Review of a nanobody against recombination enhancement RecA-dependent nuclease

The starting design is a 115-residue nanobody (VHH) that sets all three of its binding loops, the CDRs, against a mostly helical surface of recombination enhancement RecA-dependent nuclease. All structures and effects described here are computed predictions, plausible but untested by experiment.

Target sequence, possibly one domain of the protein: MRKDEKEHIEKVVSLGCIVCSGWGIQDSPAEAHHIGNGTMGKKASNFEVIPLCPAHHRLGGYGVAVHAGRKAFESAYGTERELLEIVLEKINE

Starting design: QLQLVESGGGLVQAGGSMRLSCAASRNIFSYVVGWHRQAPGKQRELVAKIFLKMPAYADSVKGRFTISRDNTKNTVYLQMNSLKVEDTAVYYCAAKPAFETETYWGQGTQVTVSS

A model of the two together, with the target as the first chain:
């Protein structure tokens, strides 16, 4: 991983979970979630990441964690692209 | 920097309906936006908020009030149905950027529900 990609991911993770922040909980520890593009075999960009706590990333159930079902997650919270737009706006201010 | 201007308040009979509007001075797509209210002698309380597709409501208004937003007009709405005298308050529009703690407030609009 290039240094600029690592620095970007660290900035994103430092924001805290975007879903928790929308609920009014600041600084919820986050992991980097690479948003999907649906292309088989294609690696997601290290600049297209959103910060999700373990519950919203992988450990929560259907309708909570993005890994448990992306469509359900997006119906509950917002699309991955909408969330990414908010993250990039914050990082680039 | 962010200015919020409420409108739509006034006098309404119990059982009636009213729609509040809150116009924002800039795009609020990335904000948690919503409504709070304050009755005389009481603390300001959350009524409804929305972030992207995540609405939340106070228990006292669930099923009666609906929050919505129109991002093309930078406007947040509160549809209030089945109004009760207990809903009488000054209603404030609020907006908070994602990942921040500072909340921007409007000046408020009076809602008075008469029996």
């Amino acid at each position: 991983m290039r240094k600029d990609e690592k620095e970007h991911i660290e900035k994103v993770v430092s924001l805290g979970c975007i879903v928790c922040s929308g609920w009014g909980i600041q600084d919820s520890p986050a992991e980097a979630h690479h948003i999907g593009n649906g292309t088989m075999g294609k690696k997601a960009s290290n600049f297209e990441v959103i910060p999700l706590c373990p519950a919203h990333h992988r450990l929560g159930g259907y309708g909570v964690a993005v890994h448990a079902g992306r469509k359900a997650f997006e119906s509950a919270y917002g699309t991955e692209r909408e969330l990414l737009e908010i993250v990039l706006e914050k990082i680039n201010e | 920097q962010l200015q919020l201007v409420e409108s739509g308040g006034g006098l309404v009979q119990a059982g009636g309906s009213m729609r509040l509007s809150c116009a924002a001075s800039r795009n609020i797509f990335s904000y948690v936006v919503g409504w709070h209210r304050q009755a005389p002698g009481k603390q300001r309380e959350l009524v409804a908020k929305i972030f992207l597709k995540m609405p939340a409501y106070a228990d006292s208004v669930k099923g009666r009030f609906t929050i919505s937003r129109d991002n093309t007009k930078n406007t947040v709405y509160l549809q209030m149905n089945s109004l009760k005298v207990e809903d009488t308050a000054v209603y404030y529009c609020a907006a908070k950027p994602a990942f921040e703690t500072e909340t921007y407030w409007g000046q408020g609009t009076q809602v008075t529900v008469s029996s």

Numbering runs sequentially along each chain and follows no antibody scheme. In CDR1, Phe29 and Ser30 lie along the target helix bearing Glu82, Glu85, Ile86 and Glu89. In CDR2, Phe51 and Leu52 cover a largely nonpolar patch around target Ile86, while Lys49, Lys53 and Met54 meet target Trp23 or Tyr77. From CDR3, Phe99 reaches in among target Leu15, Ile18 and Val87, and Glu100 pairs with target Lys90. Each round edits the best design so far, called the parent sequence, and is judged against it.

Round 1. With S30I in CDR1 and M54L in CDR2, the design is predicted to bind far more weakly. Ile30 still touches target Ile86 and Glu89 but lacks the hydroxyl that hydrogen-bonds to the glutamate. Leu54 keeps target Trp23 and lets go of target Tyr77, which also loses its backbone hydrogen bond with binder Lys53. Contacts with target Glu85 and Val87 disappear too. Either edit, or both, could be responsible, and neither is kept.

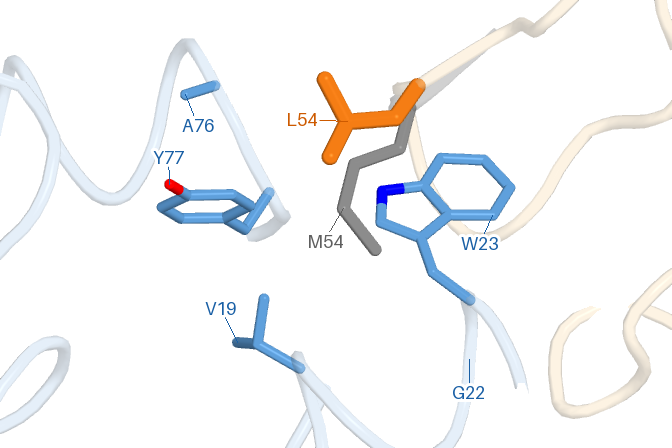
M54L beside target Trp23 and Tyr77, with the old side chain in gray, the new one in orange and the target's residues in blue. Only one of the repeated predictions is pictured each time, with dashes for its possible hydrogen bonds; some don't hold up in repeat predictions, and the text doesn't count them.

Round 2. F29Y, in CDR1, is inferior by the score. Phe29 rests across target Glu82, Glu85 and Ile86, whereas tyrosine touches only Glu82, to which it gives a hydrogen bond. That bond probably does not repay the loss of broader contact along the helix, and phenylalanine stays.

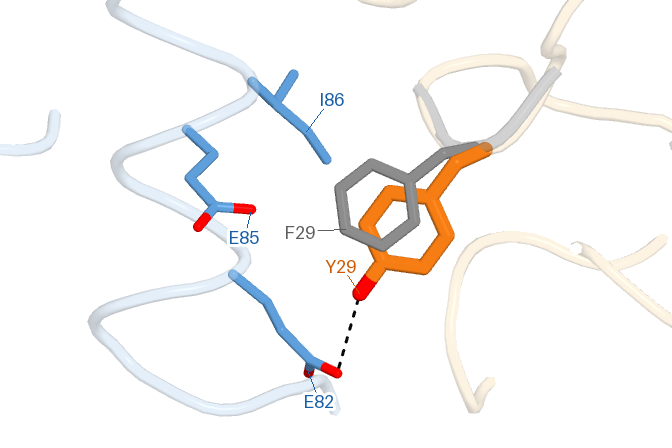
F29Y with target Glu82, Glu85 and Ile86.

Round 3. P97R, in CDR3, is predicted to bind more tightly and enters the parent sequence. Proline has no lasting contact with the target, while arginine lies against target Glu89 and forms salt bridges with it and target Glu93. A long, positively charged side chain appears well suited to this acidic end of the helix.

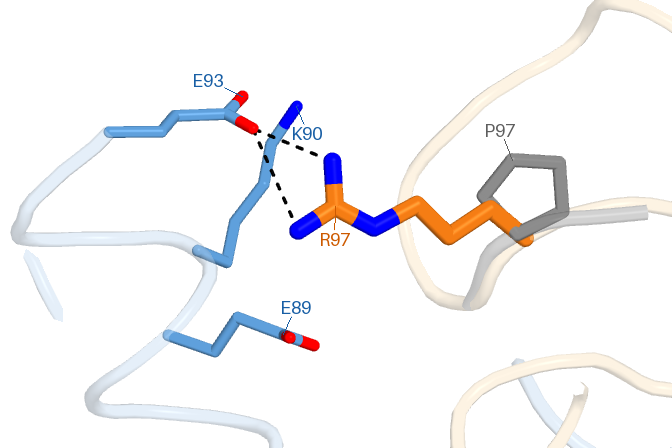
P97R with target Glu89, Lys90 and Glu93.

Round 4. F51V, in CDR2, is far inferior by the score and is dropped. The phenyl ring spans target Ile18, Gly22 and Ile86, but valine touches only target Trp23. Its neighbours shift as well: Leu52 loses target Leu83, and Met54 leaves target Trp23 and Tyr77 for Ser75. Valine seems too small to hold the loop in its seat, and a new salt bridge from binder Lys53 to target Glu82 does not rescue it.

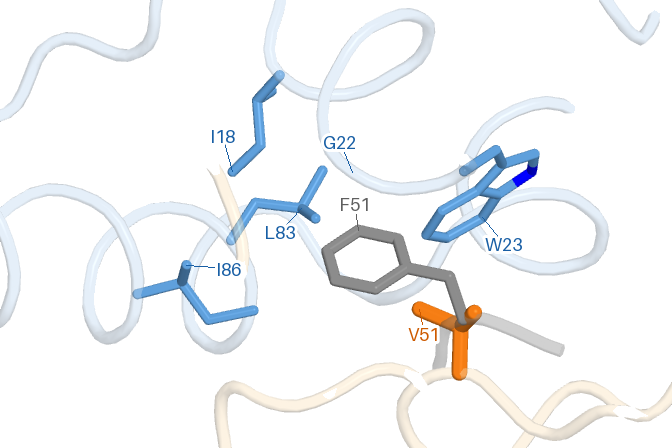
F51V among target Ile18, Gly22, Trp23 and Ile86.

Round 5. After F99T in CDR3, predicted binding is much weaker. Phe99 fills a pocket formed by target Leu15, Ile18, Ser21, Pro51, Val87 and Lys90, and its backbone hydrogen-bonds to that serine. Threonine retains only the lysine contact. The likely cost is an emptied hydrophobic pocket together with the lost backbone bond, and the parent sequence stands.

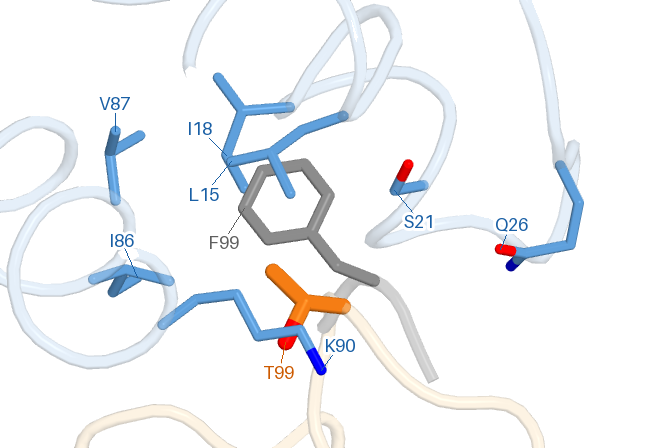
F99T among target Leu15, Ile18, Ser21, Val87 and Lys90.

Round 6. K53R, in CDR2, is level with the parent sequence by the score and is not adopted. Both residues touch target Gly78 and make a backbone-to-backbone hydrogen bond with target Tyr77. Arginine adds a salt bridge to target Glu82, which may be worth little because water competes for both charges and a flexible side chain must be held still.

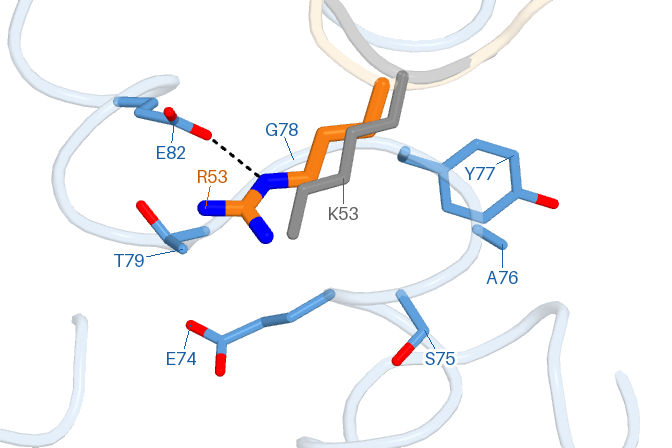
K53R near target Tyr77, Gly78 and Glu82.

Round 7. K53M in CDR2 and K96M in CDR3 together leave predicted binding about the same. Met53 has no stable hold on the target, giving up target Gly78 and the backbone bond to target Tyr77. Lys96 only grazes target Gly24 and Gln26, and Met96 grazes just the glycine. Neither lysine appears essential, although opposing effects could cancel, and the parent sequence is unchanged.

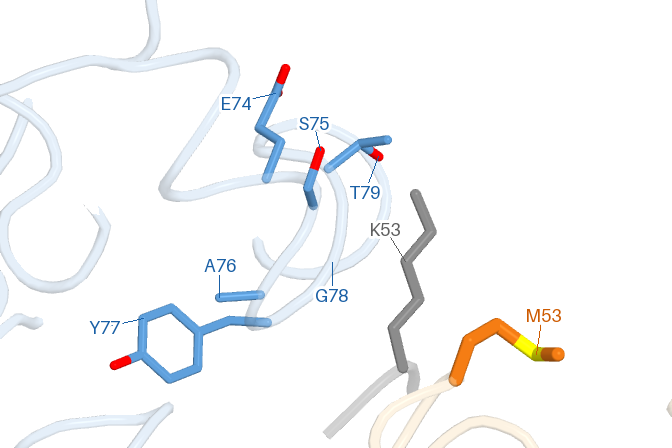
K53M near target Tyr77 and Gly78.

Round 8. The pairing of V32A in CDR1 with K96R in CDR3 is superior by the score, and both edits are carried forward. Val32 sits against target Gly22, which the smaller alanine only brushes. Arg96 replaces the lysine's glancing contacts with a hydrogen bond to the backbone of target Ser21. That bond is a plausible source of the gain, but alanine may also make useful room, so the credit belongs to the pair.

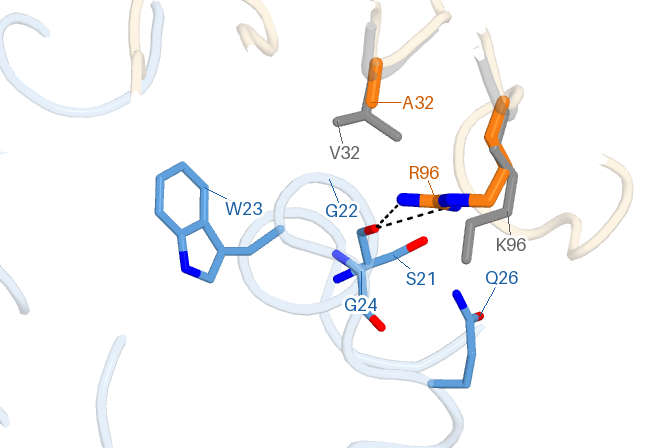
K96R and V32A with target Ser21, Gly22, Gly24 and Gln26.

Round 9. F51H, in CDR2, is predicted to bind more weakly and is set aside. In this parent sequence Phe51 contacts target Gly22 and Ile86. Histidine touches target Gly22 and Trp23 and can hydrogen-bond to the target backbone at Ile18, Val19 and Gly22, but it leaves Ile86. Nearby contacts rearrange, and binder Lys49 loses its bond to target Trp23. Together with the valine result, this suggests that the site favors both bulk and nonpolar character.

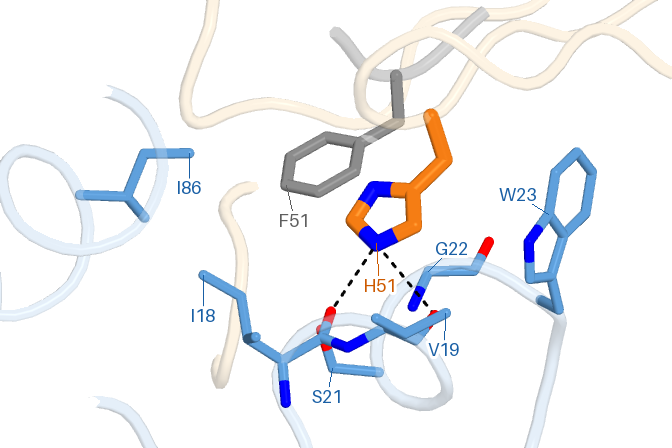
F51H among target Ile18, Val19, Gly22, Trp23 and Ile86.

Round 10. By the score, F99H in CDR3 is inferior, so Phe99 remains. Histidine keeps target Leu15, Ile18 and Ser21, including the backbone bond, and adds a hydrogen bond to the backbone of target Gly16. It no longer reaches target Pro51, Val87 or Lys90. The smaller, more polar ring probably fills only part of the pocket, consistent with a milder loss than threonine's.

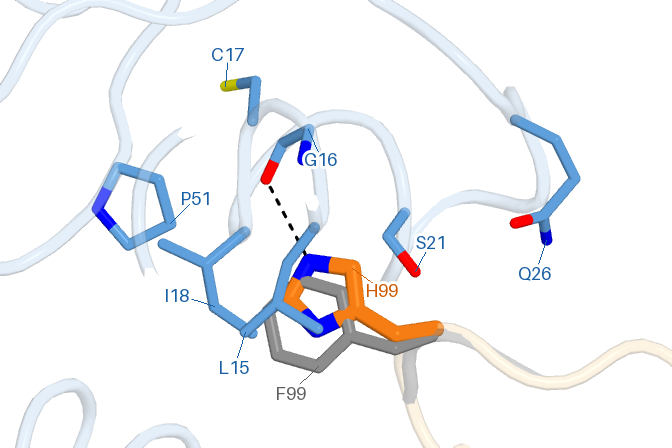
F99H among target Leu15, Gly16, Ile18, Ser21 and Pro51.

Round 11. R97Y, in CDR3, weakens predicted binding and is not kept. Tyrosine lies against target Glu89 and Lys90, hydrogen-bonds to the former and removes a positive charge from beside the latter. Binder Arg96 and Glu100 also gain hydrogen bonds. However, the salt bridges to target Glu89 and Glu93 are gone, and charge pairing seems to matter more here than these additions.

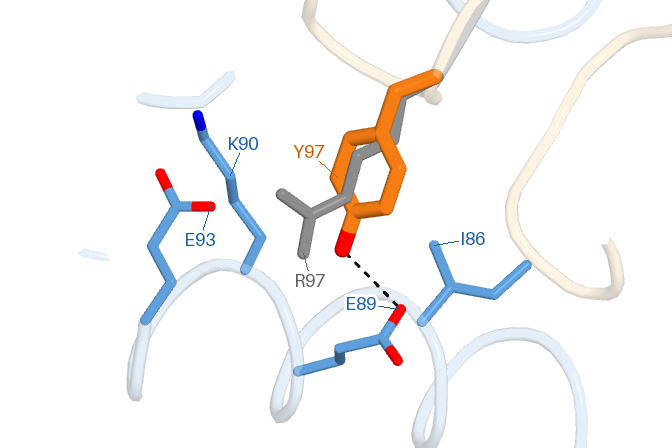
R97Y with target Glu89, Lys90 and Glu93.

Round 12. The design carrying S30R in CDR1 is inferior by the score. Arginine keeps the contact with target Ile86 and trades serine's hydrogen bond to target Glu89 for a salt bridge, so the contacts alone do not explain the loss. One possibility is that a small residue fits best here, particularly with binder Arg97 already engaging the same glutamate. Serine stays.

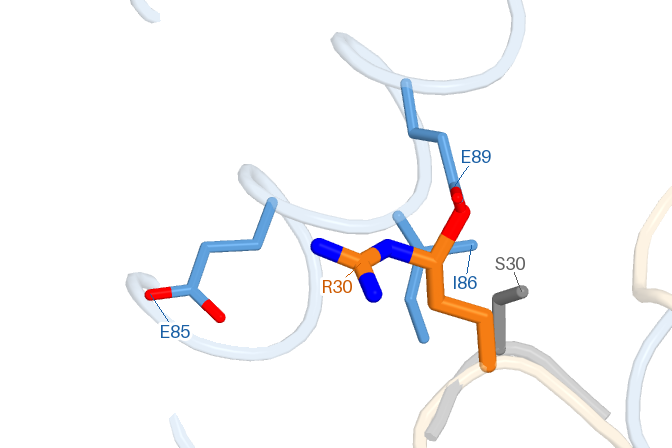
S30R with target Glu85, Ile86 and Glu89.

Round 13. F99D, in CDR3, is predicted to bind far more weakly and is discarded. Phenylalanine occupies the pocket around target Leu15, Ile18 and Val87, but the aspartate variant cannot be placed reliably, so its contacts are unknown. Burying a short, charged side chain among nonpolar ones would be expected to be costly.

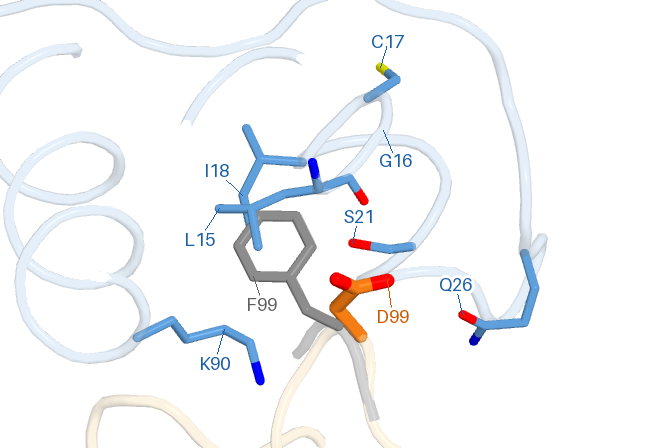
F99D with target Leu15, Ile18, Ser21 and Lys90.

Round 14. With L52Q in CDR2, the design is inferior by the score, and leucine is retained. Leu52 touches target Gly78, Glu82, Leu83 and Ile86, of which glutamine keeps only the last. The backbone bond between binder Lys53 and target Tyr77 also goes. A polar amide is probably a poor match for this largely nonpolar patch.

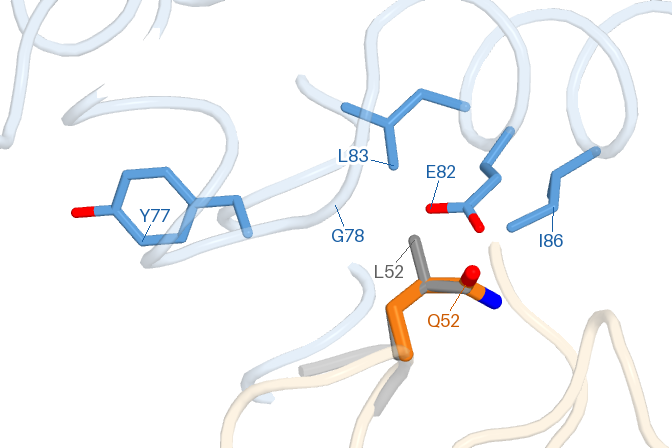
L52Q among target Gly78, Glu82, Leu83 and Ile86.

Round 15. L52V is predicted to bind about as tightly as the parent sequence, which stays as it is. Valine keeps target Glu82 and picks up target Tyr77 while giving up leucine's other contacts. Binder Lys53 again loses its backbone bond, so that loss alone is unlikely to explain the glutamine result. Position 52 seems to depend more on nonpolar character than on an exact shape.

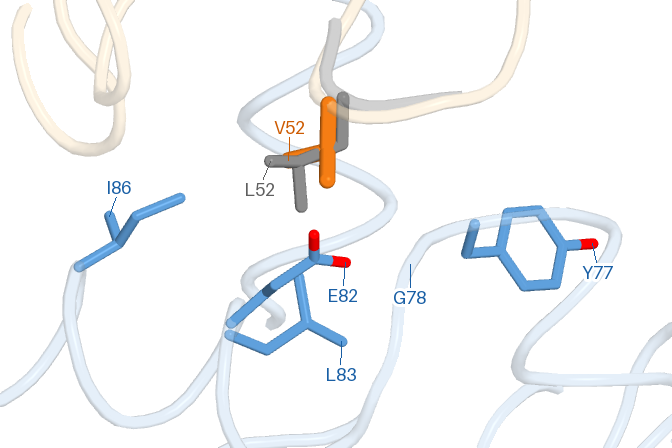
L52V among target Tyr77, Glu82, Leu83 and Ile86.

Round 16. P55I, in CDR2, is superior by the score and joins the parent sequence. Proline and isoleucine both merely skim target Trp23, so direct contact does not account for the gain. Nearby, binder Phe51 now touches target Trp23, and binder Lys53 settles against target Tyr77. Removing proline's backbone constraint may let the loop seat more closely.

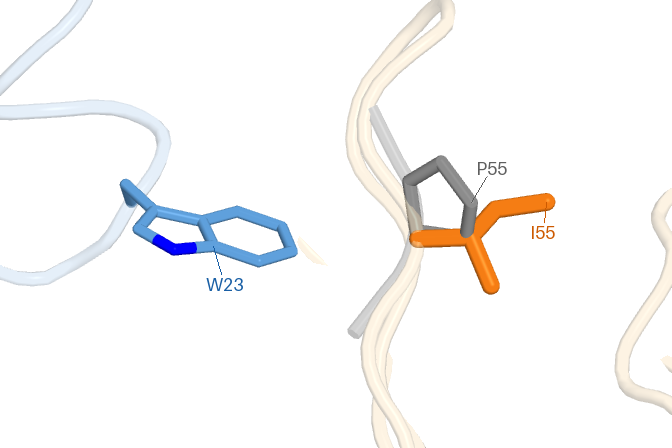
P55I beside target Trp23.

Round 17. A56Y, in CDR2, makes no appreciable difference to predicted binding and is not taken up. Alanine already contacts target Trp23, and the much larger tyrosine finds no further partner. There appears to be room for a ring here but little for it to do.

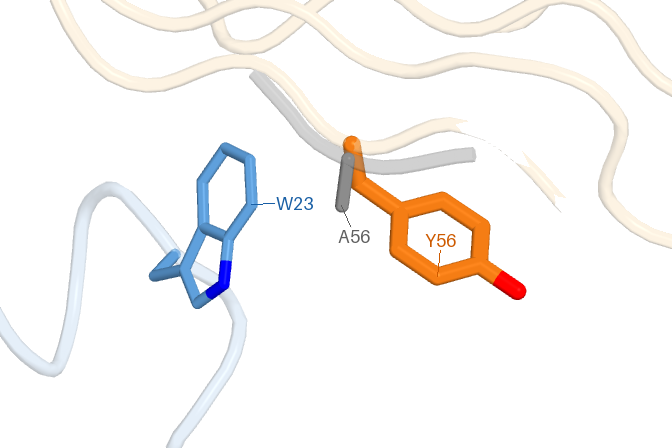
A56Y beside target Trp23.

Round 18. M54A in CDR2, combined with F99Y in CDR3, roughly ties with the parent sequence by the score. Ala54 loses target Val19, keeps target Trp23 and Tyr77, and gains a backbone bond with target Ala76. Tyr99 stays in the pocket, adding hydrogen bonds to the target backbone at Gly16 and Ile18 but losing target Pro51 and Val87. Elsewhere in the binder, Arg96 and Glu100 gain hydrogen bonds and Lys49 loses its own. Gains and losses may offset, so neither edit can be called neutral alone, and neither is kept.

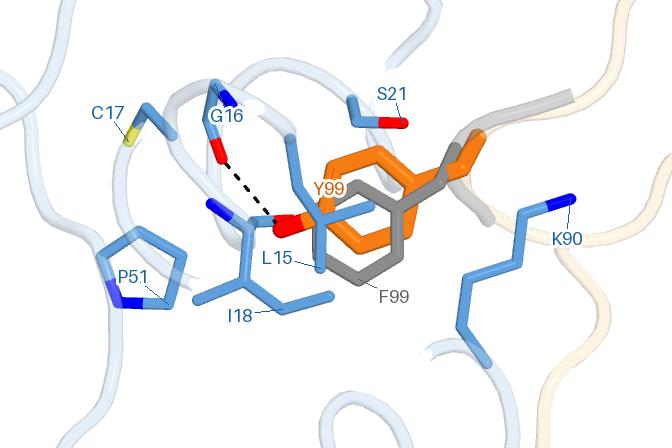
F99Y among target Leu15, Gly16, Cys17, Ile18, Ser21 and Lys90.

Round 19. E100N, in CDR3, leaves predicted binding essentially unchanged and is not adopted. Glu100 forms a salt bridge with target Lys90 but sits near the like charge of target Glu93. Asparagine hydrogen-bonds to the same lysine, plausibly giving up about as much attraction as repulsion. Binder Arg97 also comes to rest on target Glu89 and is no longer close to target Lys90.

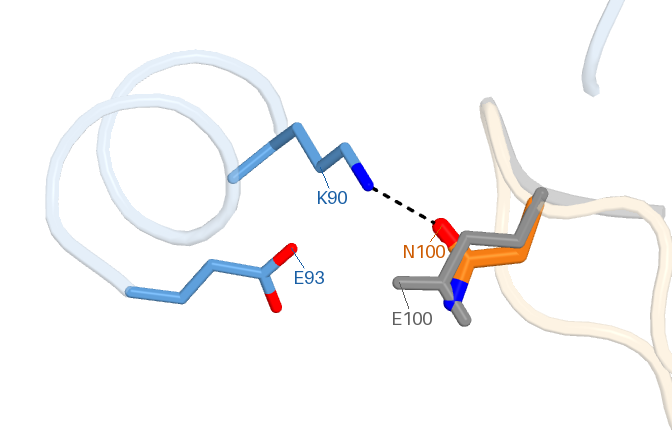
E100N with target Lys90 and Glu93.

The best design is the one from round 16, carrying V32A, P55I, K96R and P97R. It is predicted to bind far more tightly than the starting design, and its interface is modelled with confidence.

Final design: QLQLVESGGGLVQAGGSMRLSCAASRNIFSYAVGWHRQAPGKQRELVAKIFLKMIAYADSVKGRFTISRDNTKNTVYLQMNSLKVEDTAVYYCAARRAFETETYWGQGTQVTVSS

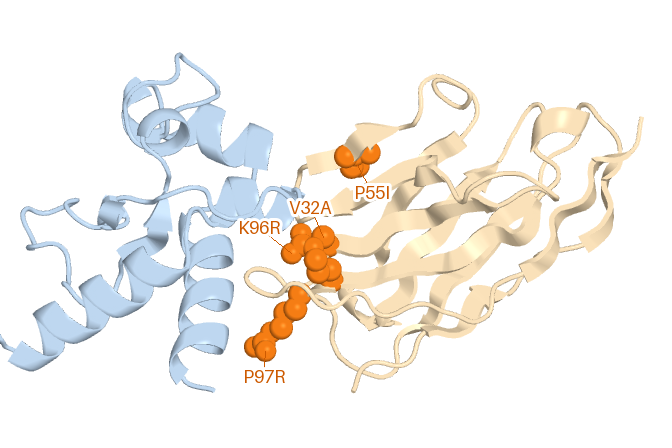
The whole final complex, with the target in pale blue, the binder in pale orange and the side chains that differ from the start as orange spheres.

Against this target, the predictions favor a binder anchored by two large, nonpolar rings: Phe99 in the pocket lined by target Leu15, Ile18, Pro51 and Val87, and Phe51 between target Gly22, Trp23 and Ile86. Small replacements at either position, or an acid at 99, carry large penalties, and histidine falls short at both despite added hydrogen bonds. Tyrosine at 99 is tolerated, though seen only alongside M54A.

Around these anchors, the predictions favor phenylalanine at binder position 29, a small hydrogen-bonding serine at 30, a nonpolar side chain at 52, and arginine at 97 to meet target Glu89 and Glu93. They also prefer Ala32 and Arg96 as a pair, and isoleucine over proline at 55. Binder positions 53, 56 and 100 accept the substitutions tried and look like the freest places to vary. The changes to avoid are shrinking the anchors, enlarging position 30, removing the positive charge at 97, and exchanging broad nonpolar contact for a polar group, even one that makes a new hydrogen bond.